Mutating an antibody against a Helicobacter HP0268 domain

The target is an HP0268 domain-containing protein from Helicobacter, and the sequence used here may be just one domain of it. The site combines a largely hydrophobic patch, formed by helix and strand residues, with loops that carry many polar and charged side chains.

Target sequence: MDIKLAREHINQKPVKIAIKKLEEMLEAKKTDIFYCDKENSHKEITNLIEYFAKKGKHAYCREVRYGLDEGDYMYEIHIM

The binder is an antibody Fv, made of a heavy variable domain (VH) and a light one (VL).

Starting design: VH: EVQLQESGPSLVKPSQTLSLTCSVTGDSELQGRDNWIRKFPGNKLEYMGYINYLGSTNYNPSLESRISITRDTSKNQYYLQLNSVTTEDTATYFCARHEIATKATYWGQGTTLTVSS VL: QAVVTQESALTTSPGETVTLTCRSSTGAVTTSHHANWVQEKPDHLFTGLIGGTSNRAPGVPARFSGSLIGDKAALTITGAQTEDEAIYFCALWYSNLWVFGGGTKLTVL

Predicted structure:
Amino acid sequence: MDIKLAREHINQKPVKIAIKKLEEMLEAKKTDIFYCDKENSHKEITNLIEYFAKKGKHAYCREVRYGLDEGDYMYEIHIM
Amino acid sequence: EVQLQESGPSLVKPSQTLSLTCSVTGDSELQGRDNWIRKFPGNKLEYMGYINYLGSTNYNPSLESRISITRDTSKNQYYLQLNSVTTEDTATYFCARHEIATKATYWGQGTTLTVSS
Amino acid sequence: QAVVTQESALTTSPGETVTLTCRSSTGAVTTSHHANWVQEKPDHLFTGLIGGTSNRAPGVPARFSGSLIGDKAALTITGAQTEDEAIYFCALWYSNLWVFGGGTKLTVL
């Protein structure tokens, strides 16, 4: 089960990563905040939240903006 | 808050390799670029390159033949290697983390390197 | 290679509004250049003020704002303070690399 991480450059496609691999990266860096691309569907974000819930963790999701354009956003995910 | 600290030698001889470490502490987002920047005498800044959260690197073309940026994610450290230094490499070297989502950039305190015989 | 140009020096007074500019040799500065503004104070104290054209970093005073004005990026200090005396660098993103301007020395008298 994959998730799209927020793109580094506006002209590139987002990076797809397996949620298990993302979890490993978060643990290695000891960080609990990451950003998912706007191209993720609501279902894909829900699957991510449920993945962490099954691990006994709470994933909080909110929309945040890159800059000046109202249509530019991403999903901020905070694992607690 | 994110804090960065450079460490390494203050003096290197011409033709040697410079090796610097940046240690990062504090809460930060996963996705970022870990950068090296240097400031020459005369207050000119030069961007040297980055390594990102996926381990991908990109270097200033003027340095590409001599530079290597690497990381150890488990230690939250990243490294600069600059080969074949000359006196023109005398500068203050900074590490800086740019967060791709929040657009914030956090700077280290800098470490001064002199290249001299 | 692109050249990023800034005023070499500006003088202002406490309480005044001052605007620093950042020009690209390649044409108009856009949001795709992700203009960054960095303050340097003595002993190499660098503080990131603005990223992504207008995003103020956490803890940066509200008197600092970033924008695009005409074909340039701009840093505006609304109500300059004496502690704002510093060198200000802009950096522009060109696809895969940051290019720094030469810095503006701001004097507050």

Every structure here is computed, and every verdict on binding is a prediction from a modeled interface, not a measurement. Numbering runs sequentially along each chain, without an antibody scheme. Binder residues carry VH or VL, and the others belong to the target. Each variant is compared with the parent sequence, meaning the best design so far.

How does VH E29L look for binding? Very poor: predicted binding deteriorates sharply. The original glutamate, in CDR-H1, rests against target Y35, but with leucine the complex has no reliable modeled arrangement. Leucine can pack against aromatic rings too, so that contact alone does not explain the loss.

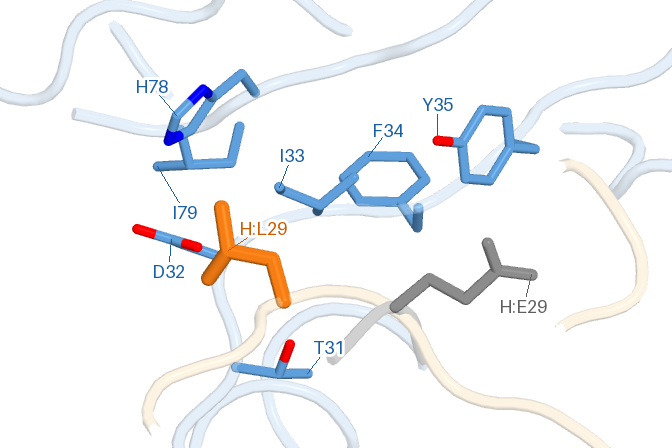
VH E29L is overlaid on the parent's pose near target I33, F34 and Y35, with the old side chain in gray, the new one in orange and target residues in blue. These views use one predicted model apiece and draw its polar contacts as dashes; the description keeps to bonds found in a majority of the models.

Is binding impaired by VH L30I? Yes, it is predicted to suffer. The leucine nestles among target M25, L26, T31 and F34, while its backbone hydrogen-bonds to K29 and I33. Isoleucine keeps only the packing with M25 and L26. Next door, VH Q31 shifts from target Y35 toward L5 and A6, and VH Y53 loses target L5. Branching closer to the backbone probably changes how the loop sits.

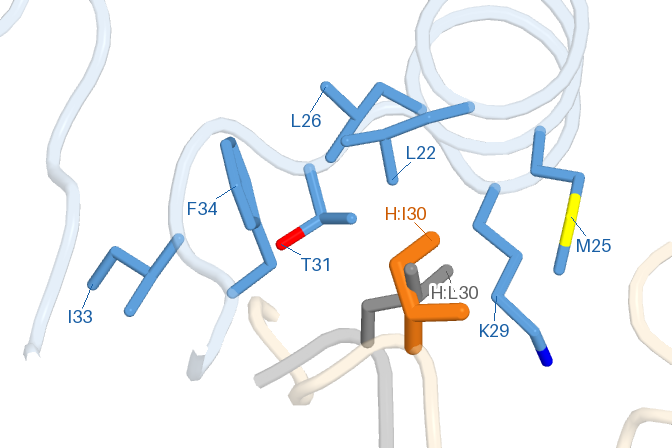
VH L30I is shown with target M25, L26, T31 and F34.

How would VH E29W with VH Y50I change the interaction? It is expected to weaken it greatly. In the parent sequence VH E29 touches target Y35 and VH Y50 has no consistent partner, while the variant cannot be placed with confidence. This echoes the earlier replacement of the glutamate, though either mutation could be responsible.

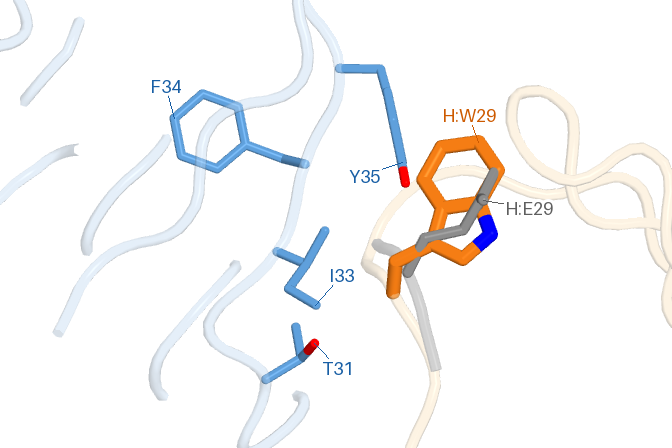
VH E29W is shown with target T31, I33, F34 and Y35.

Should VH Q31P be a priority when choosing binders to make? No, predicted binding falls steeply. The glutamine lies against target Y35 and hydrogen-bonds to its backbone, and the proline variant finds no convincing pose. Proline cannot donate that bond and also restricts the loop's backbone, either of which could matter.

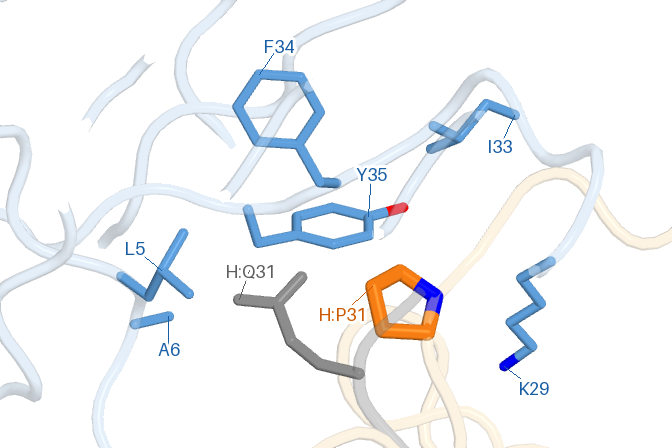
VH Q31P is overlaid on the parent's pose near target L5, A6, F34 and Y35.

How does binding look with VH L30G? Much poorer, in the model. Glycine only grazes target K29, giving up the leucine's packing with M25, L26, T31 and F34. A new hydrogen bond from VL N55 to the backbone of target G67 does not compensate. Together with the isoleucine result, this suggests that the patch needs hydrophobic bulk of a particular shape.

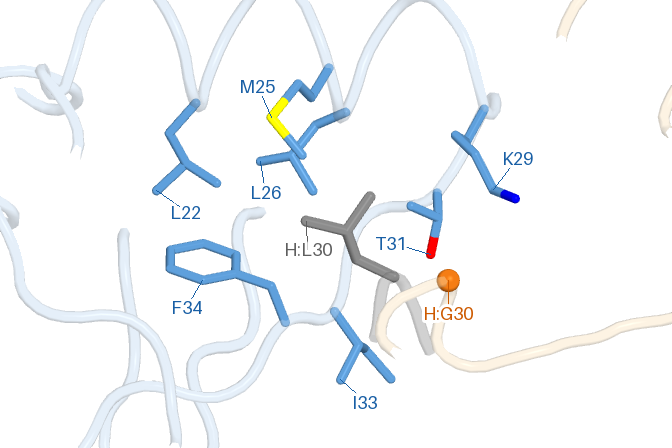
VH L30G is shown with target M25, L26, K29 and F34.

Does VH A101T impair binding? No, predicted binding is about preserved. The alanine, in CDR-H3, touches target Y35 and M74. Threonine keeps only Y35, but VH I100 now reaches both, and VL T53 meets target L68. The neighbors seem to absorb the change, and with no clear gain the parent sequence stays.

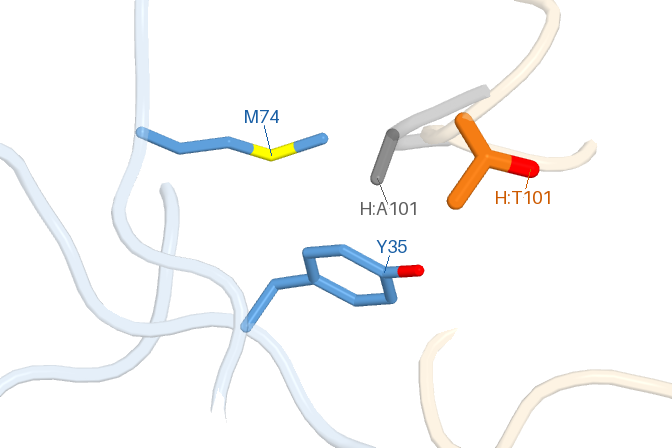
VH A101T is shown with target Y35 and M74.

What would VH G32Y with VL S95N do to the interaction? The prediction is that they strengthen it. The tyrosine leans on target K29, where glycine had no lasting contact, and the asparagine gives up the serine's faint touch on target H9. Hydrogen bonds also appear from VH S28 to target K29 and from VL N96 to target Q12. A ring against lysine's long carbon chain is a plausible help, but neither mutation is tested alone. Both enter the parent sequence.

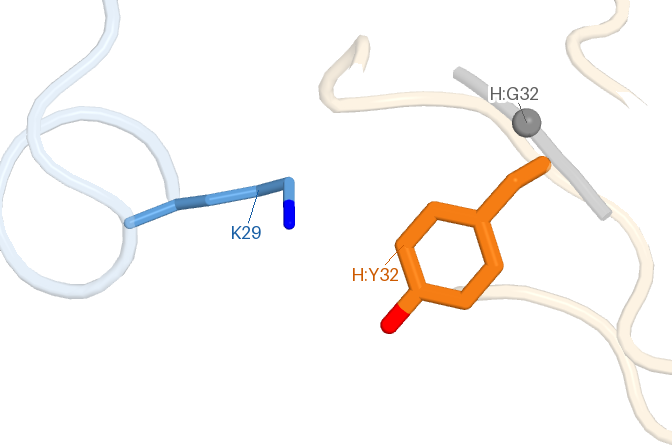
VH G32Y is shown with target K29.

Is VH Y53I with VL T31N worth prioritizing? No, computed binding drops a long way. VH Y53 spans target L5 and M25, whereas isoleucine reaches only M25. VL T31 rests on target L68 and hydrogen-bonds to D69, whereas asparagine merely brushes D69. Both chains lose packing, so the cost cannot be assigned to one of them.

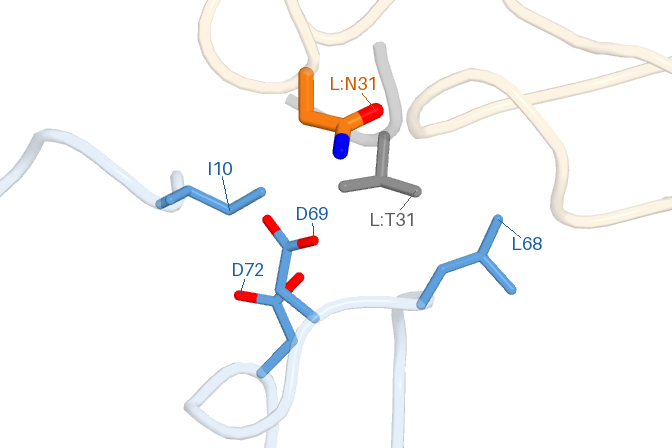
VL T31N is shown with target I10, L68 and D69.

How does VH R33K with VL T31V look for binding? Promising: predicted binding improves. Lysine keeps arginine's packing and salt bridge with target E8. Valine, close to threonine in shape, stays on target L68 but loses the hydrogen bond to D69, and the bond from VL N96 to target Q12 also goes. These contacts do not explain the gain. Both mutations are carried forward.

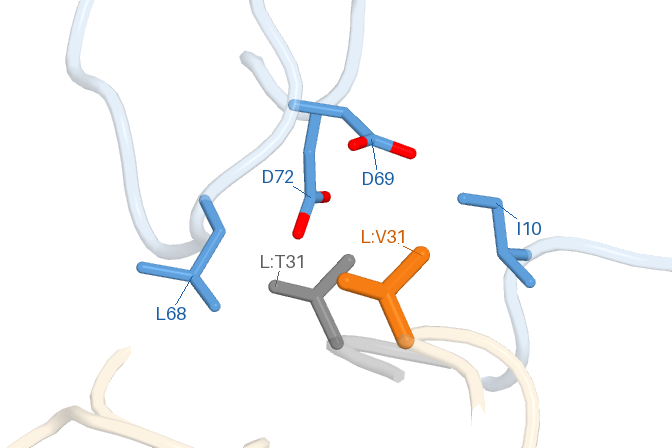
VL T31V is shown with target I10, L68 and D69.

Is binding impaired by VH Q31W with VL W93T? Yes, severely, according to the model. In the parent sequence VH Q31 bonds to the backbone of target Y35 and VL W93 lies against target H9. The variant has no trustworthy pose. Crowding at the first position or lost packing at the second could contribute.

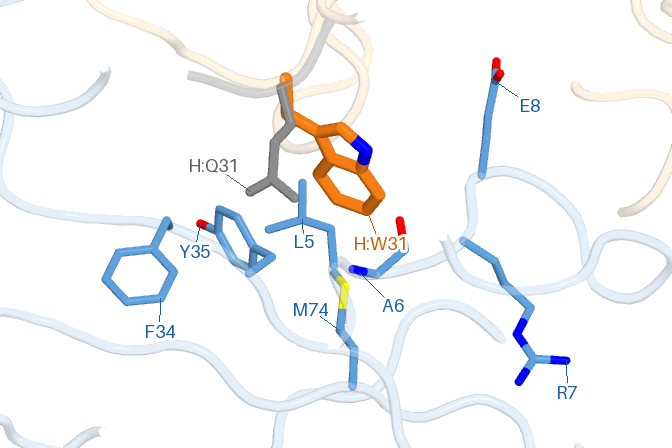
VH Q31W is shown with target L5, A6, F34 and Y35.

How would VH K33N with VH N52Y alter the interaction? They would be expected to weaken it drastically. Both original residues engage target E8, the lysine through a salt bridge and the asparagine through a hydrogen bond, and the variant's placement is uncertain. Disturbing both at once may be too much, or the bulky tyrosine may simply not fit.

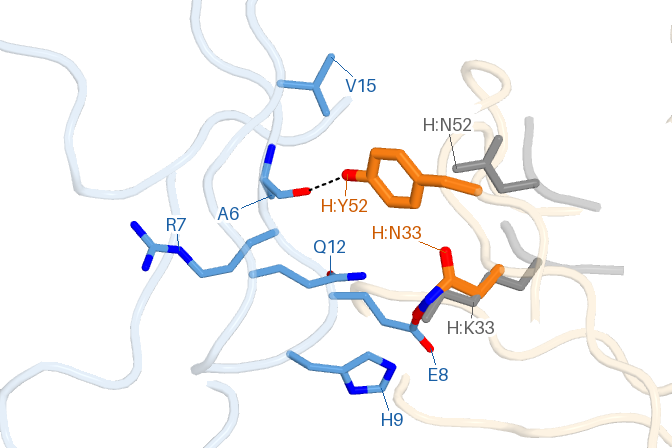
VH K33N and VH N52Y are shown with target E8, H9, Q12 and V15.

Should VH A101G with VL W93R move up the list of binders to make? There is no particular reason, as predicted binding hardly moves. Glycine loses most of alanine's contact with target Y35 and M74. Arginine packs against target H9, as tryptophan does, and adds a hydrogen bond to the backbone of E8. Gains and losses may cancel, and neither mutation is kept.

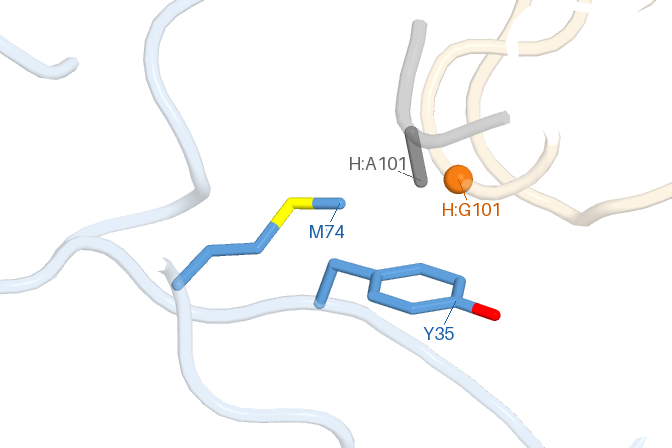
VH A101G is shown with target Y35 and M74.

How does binding look with VH K33V and VL S32L? Unremarkable: it is about the same in the model. Valine still touches target E8 but cannot form the salt bridge. The leucine, like the serine before it, only skims target I10, and VL N96 regains its bond to target Q12. The salt bridge therefore looks dispensable, at least in this pairing. The parent sequence is unchanged.

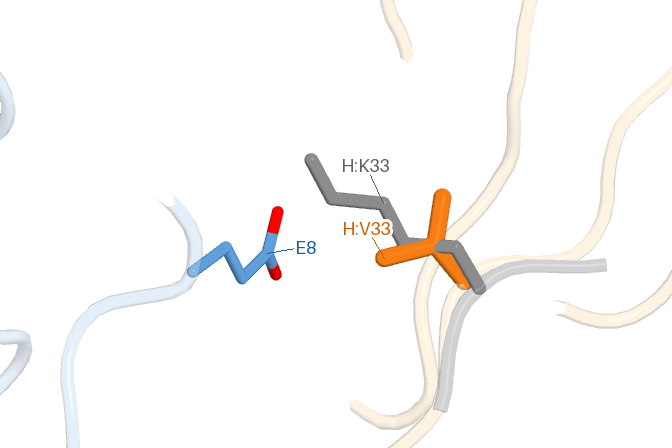
VH K33V is shown with target E8.

Do VH N52S and VL N55Q impair binding? Yes, predicted binding is weaker. The shorter serine loses the hydrogen bond to target E8, and the longer glutamine stays against target Y66 but no longer bonds to its backbone. New packing between VL W98 and target H9 does not make up the difference. Side-chain length probably matters at one or both positions.

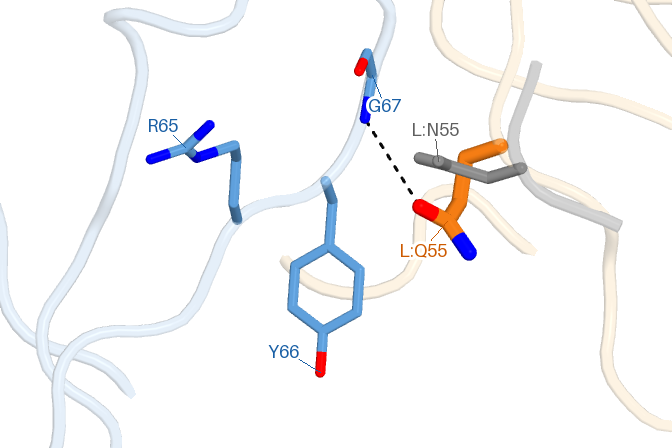
VL N55Q is shown with target R65, Y66 and G67.

How would VH Y32H with VL S54N change the interaction? By prediction, they likely wouldn't. In the current parent sequence VH Y32 only grazes target K29, and histidine does the same. The asparagine keeps the serine's contact with target L68. Apart from VH L30 slipping off target T31, little moves, and the mutations are not retained.

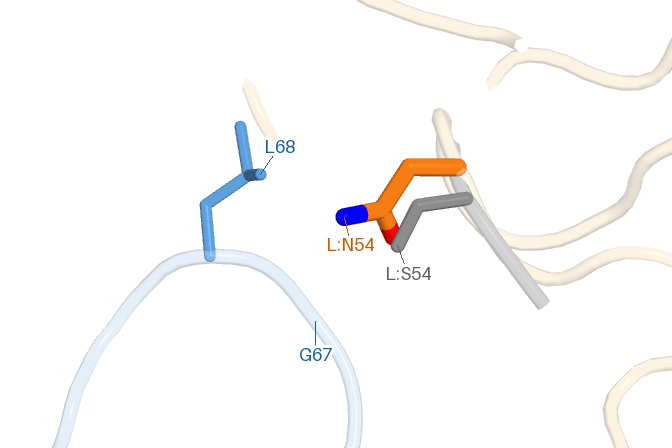
VL S54N is shown with target G67 and L68.

Does VH Y32F deserve priority? Not especially, since computed binding stays about level. Phenylalanine makes the same glancing contact with target K29, which suggests that the tyrosine's hydroxyl adds little. The parent sequence keeps tyrosine.

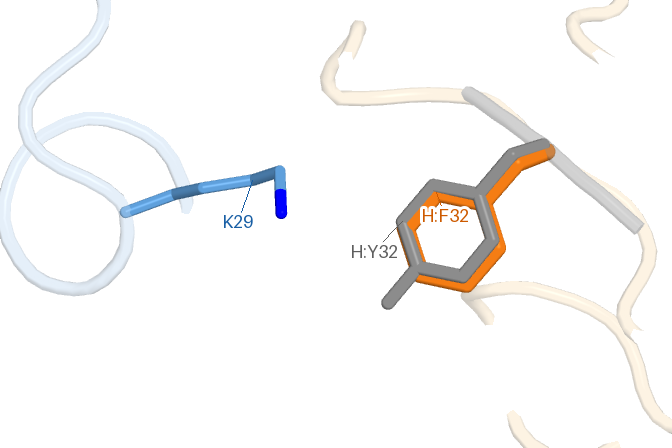
VH Y32F is shown with target K29.

How does VL H34E look for binding? Promising, with an improvement predicted. The histidine, in CDR-L1, simply rests against target H9. Glutamate packs against both H9 and I10, and hydrogen-bonds to H9 and to the backbone of I10. Its flexible side chain and carboxylate probably suit the hydrogen-bond donors of this loop. Elsewhere, VH N52 gains packing with target E8, VH K103 meets target Y66 and VL N96 bonds to target Q12, while VL S54 leaves target L68. The mutation is kept.

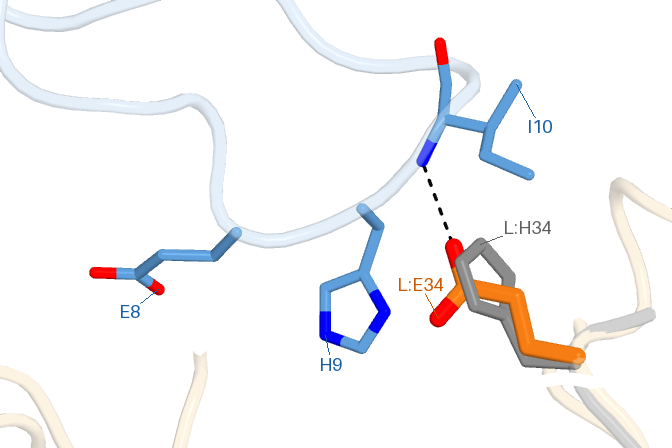
VL H34E is shown with target E8, H9 and I10.

The best design overall carries VH G32Y and VH R33K together with VL T31V, VL H34E and VL S95N. It is predicted to bind far better than the starting design, and its interface is modeled with confidence.

Final design: VH: EVQLQESGPSLVKPSQTLSLTCSVTGDSELQYKDNWIRKFPGNKLEYMGYINYLGSTNYNPSLESRISITRDTSKNQYYLQLNSVTTEDTATYFCARHEIATKATYWGQGTTLTVSS VL: QAVVTQESALTTSPGETVTLTCRSSTGAVTVSHEANWVQEKPDHLFTGLIGGTSNRAPGVPARFSGSLIGDKAALTITGAQTEDEAIYFCALWYNNLWVFGGGTKLTVL

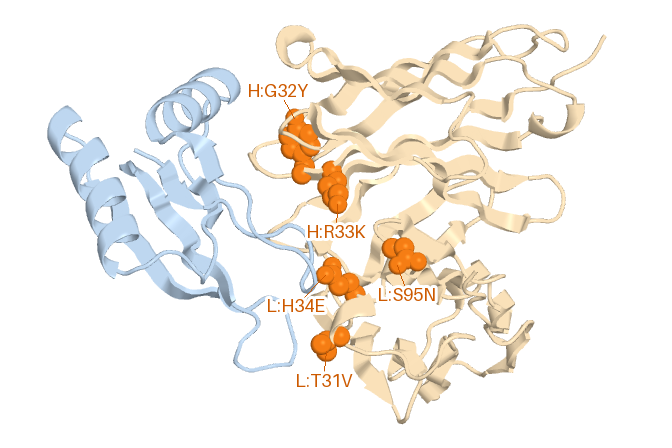
The whole final complex is shown with the target in pale blue, the binder in pale orange and the side chains that differ from the start as orange spheres.

So what does this target want from a binder? On the hydrophobic patch, the predictions favor leucine at VH 30 against target M25 and L26, with VH Y53 and VH L54 covering target L5 and M25. They also favor glutamine at VH 31, bonded to the backbone of target Y35, and glutamate at VH 29, for reasons the contacts leave unclear.

Along the target loop from E8 to Q12, the predictions favor polar side chains with suitable reach: glutamate at VL 34 for target H9 and I10, and probably asparagine at VH 52 for target E8. VH K33, VL V31, VL W93 and VL N96 also line this loop. Paired mutations suggest some freedom here, with valine tolerated at VH 33 and arginine at VL 93. Elsewhere, VH 32 accepts different aromatic rings and VH 101 accepts different small residues.

The clearest things to avoid, by these predictions, are isoleucine or glycine at VH 30, proline at VH 31 and hydrophobic replacements at VH 29. The changes tried at VH 52, VH 53 and VL 55 also look risky, though that evidence comes only from paired mutations.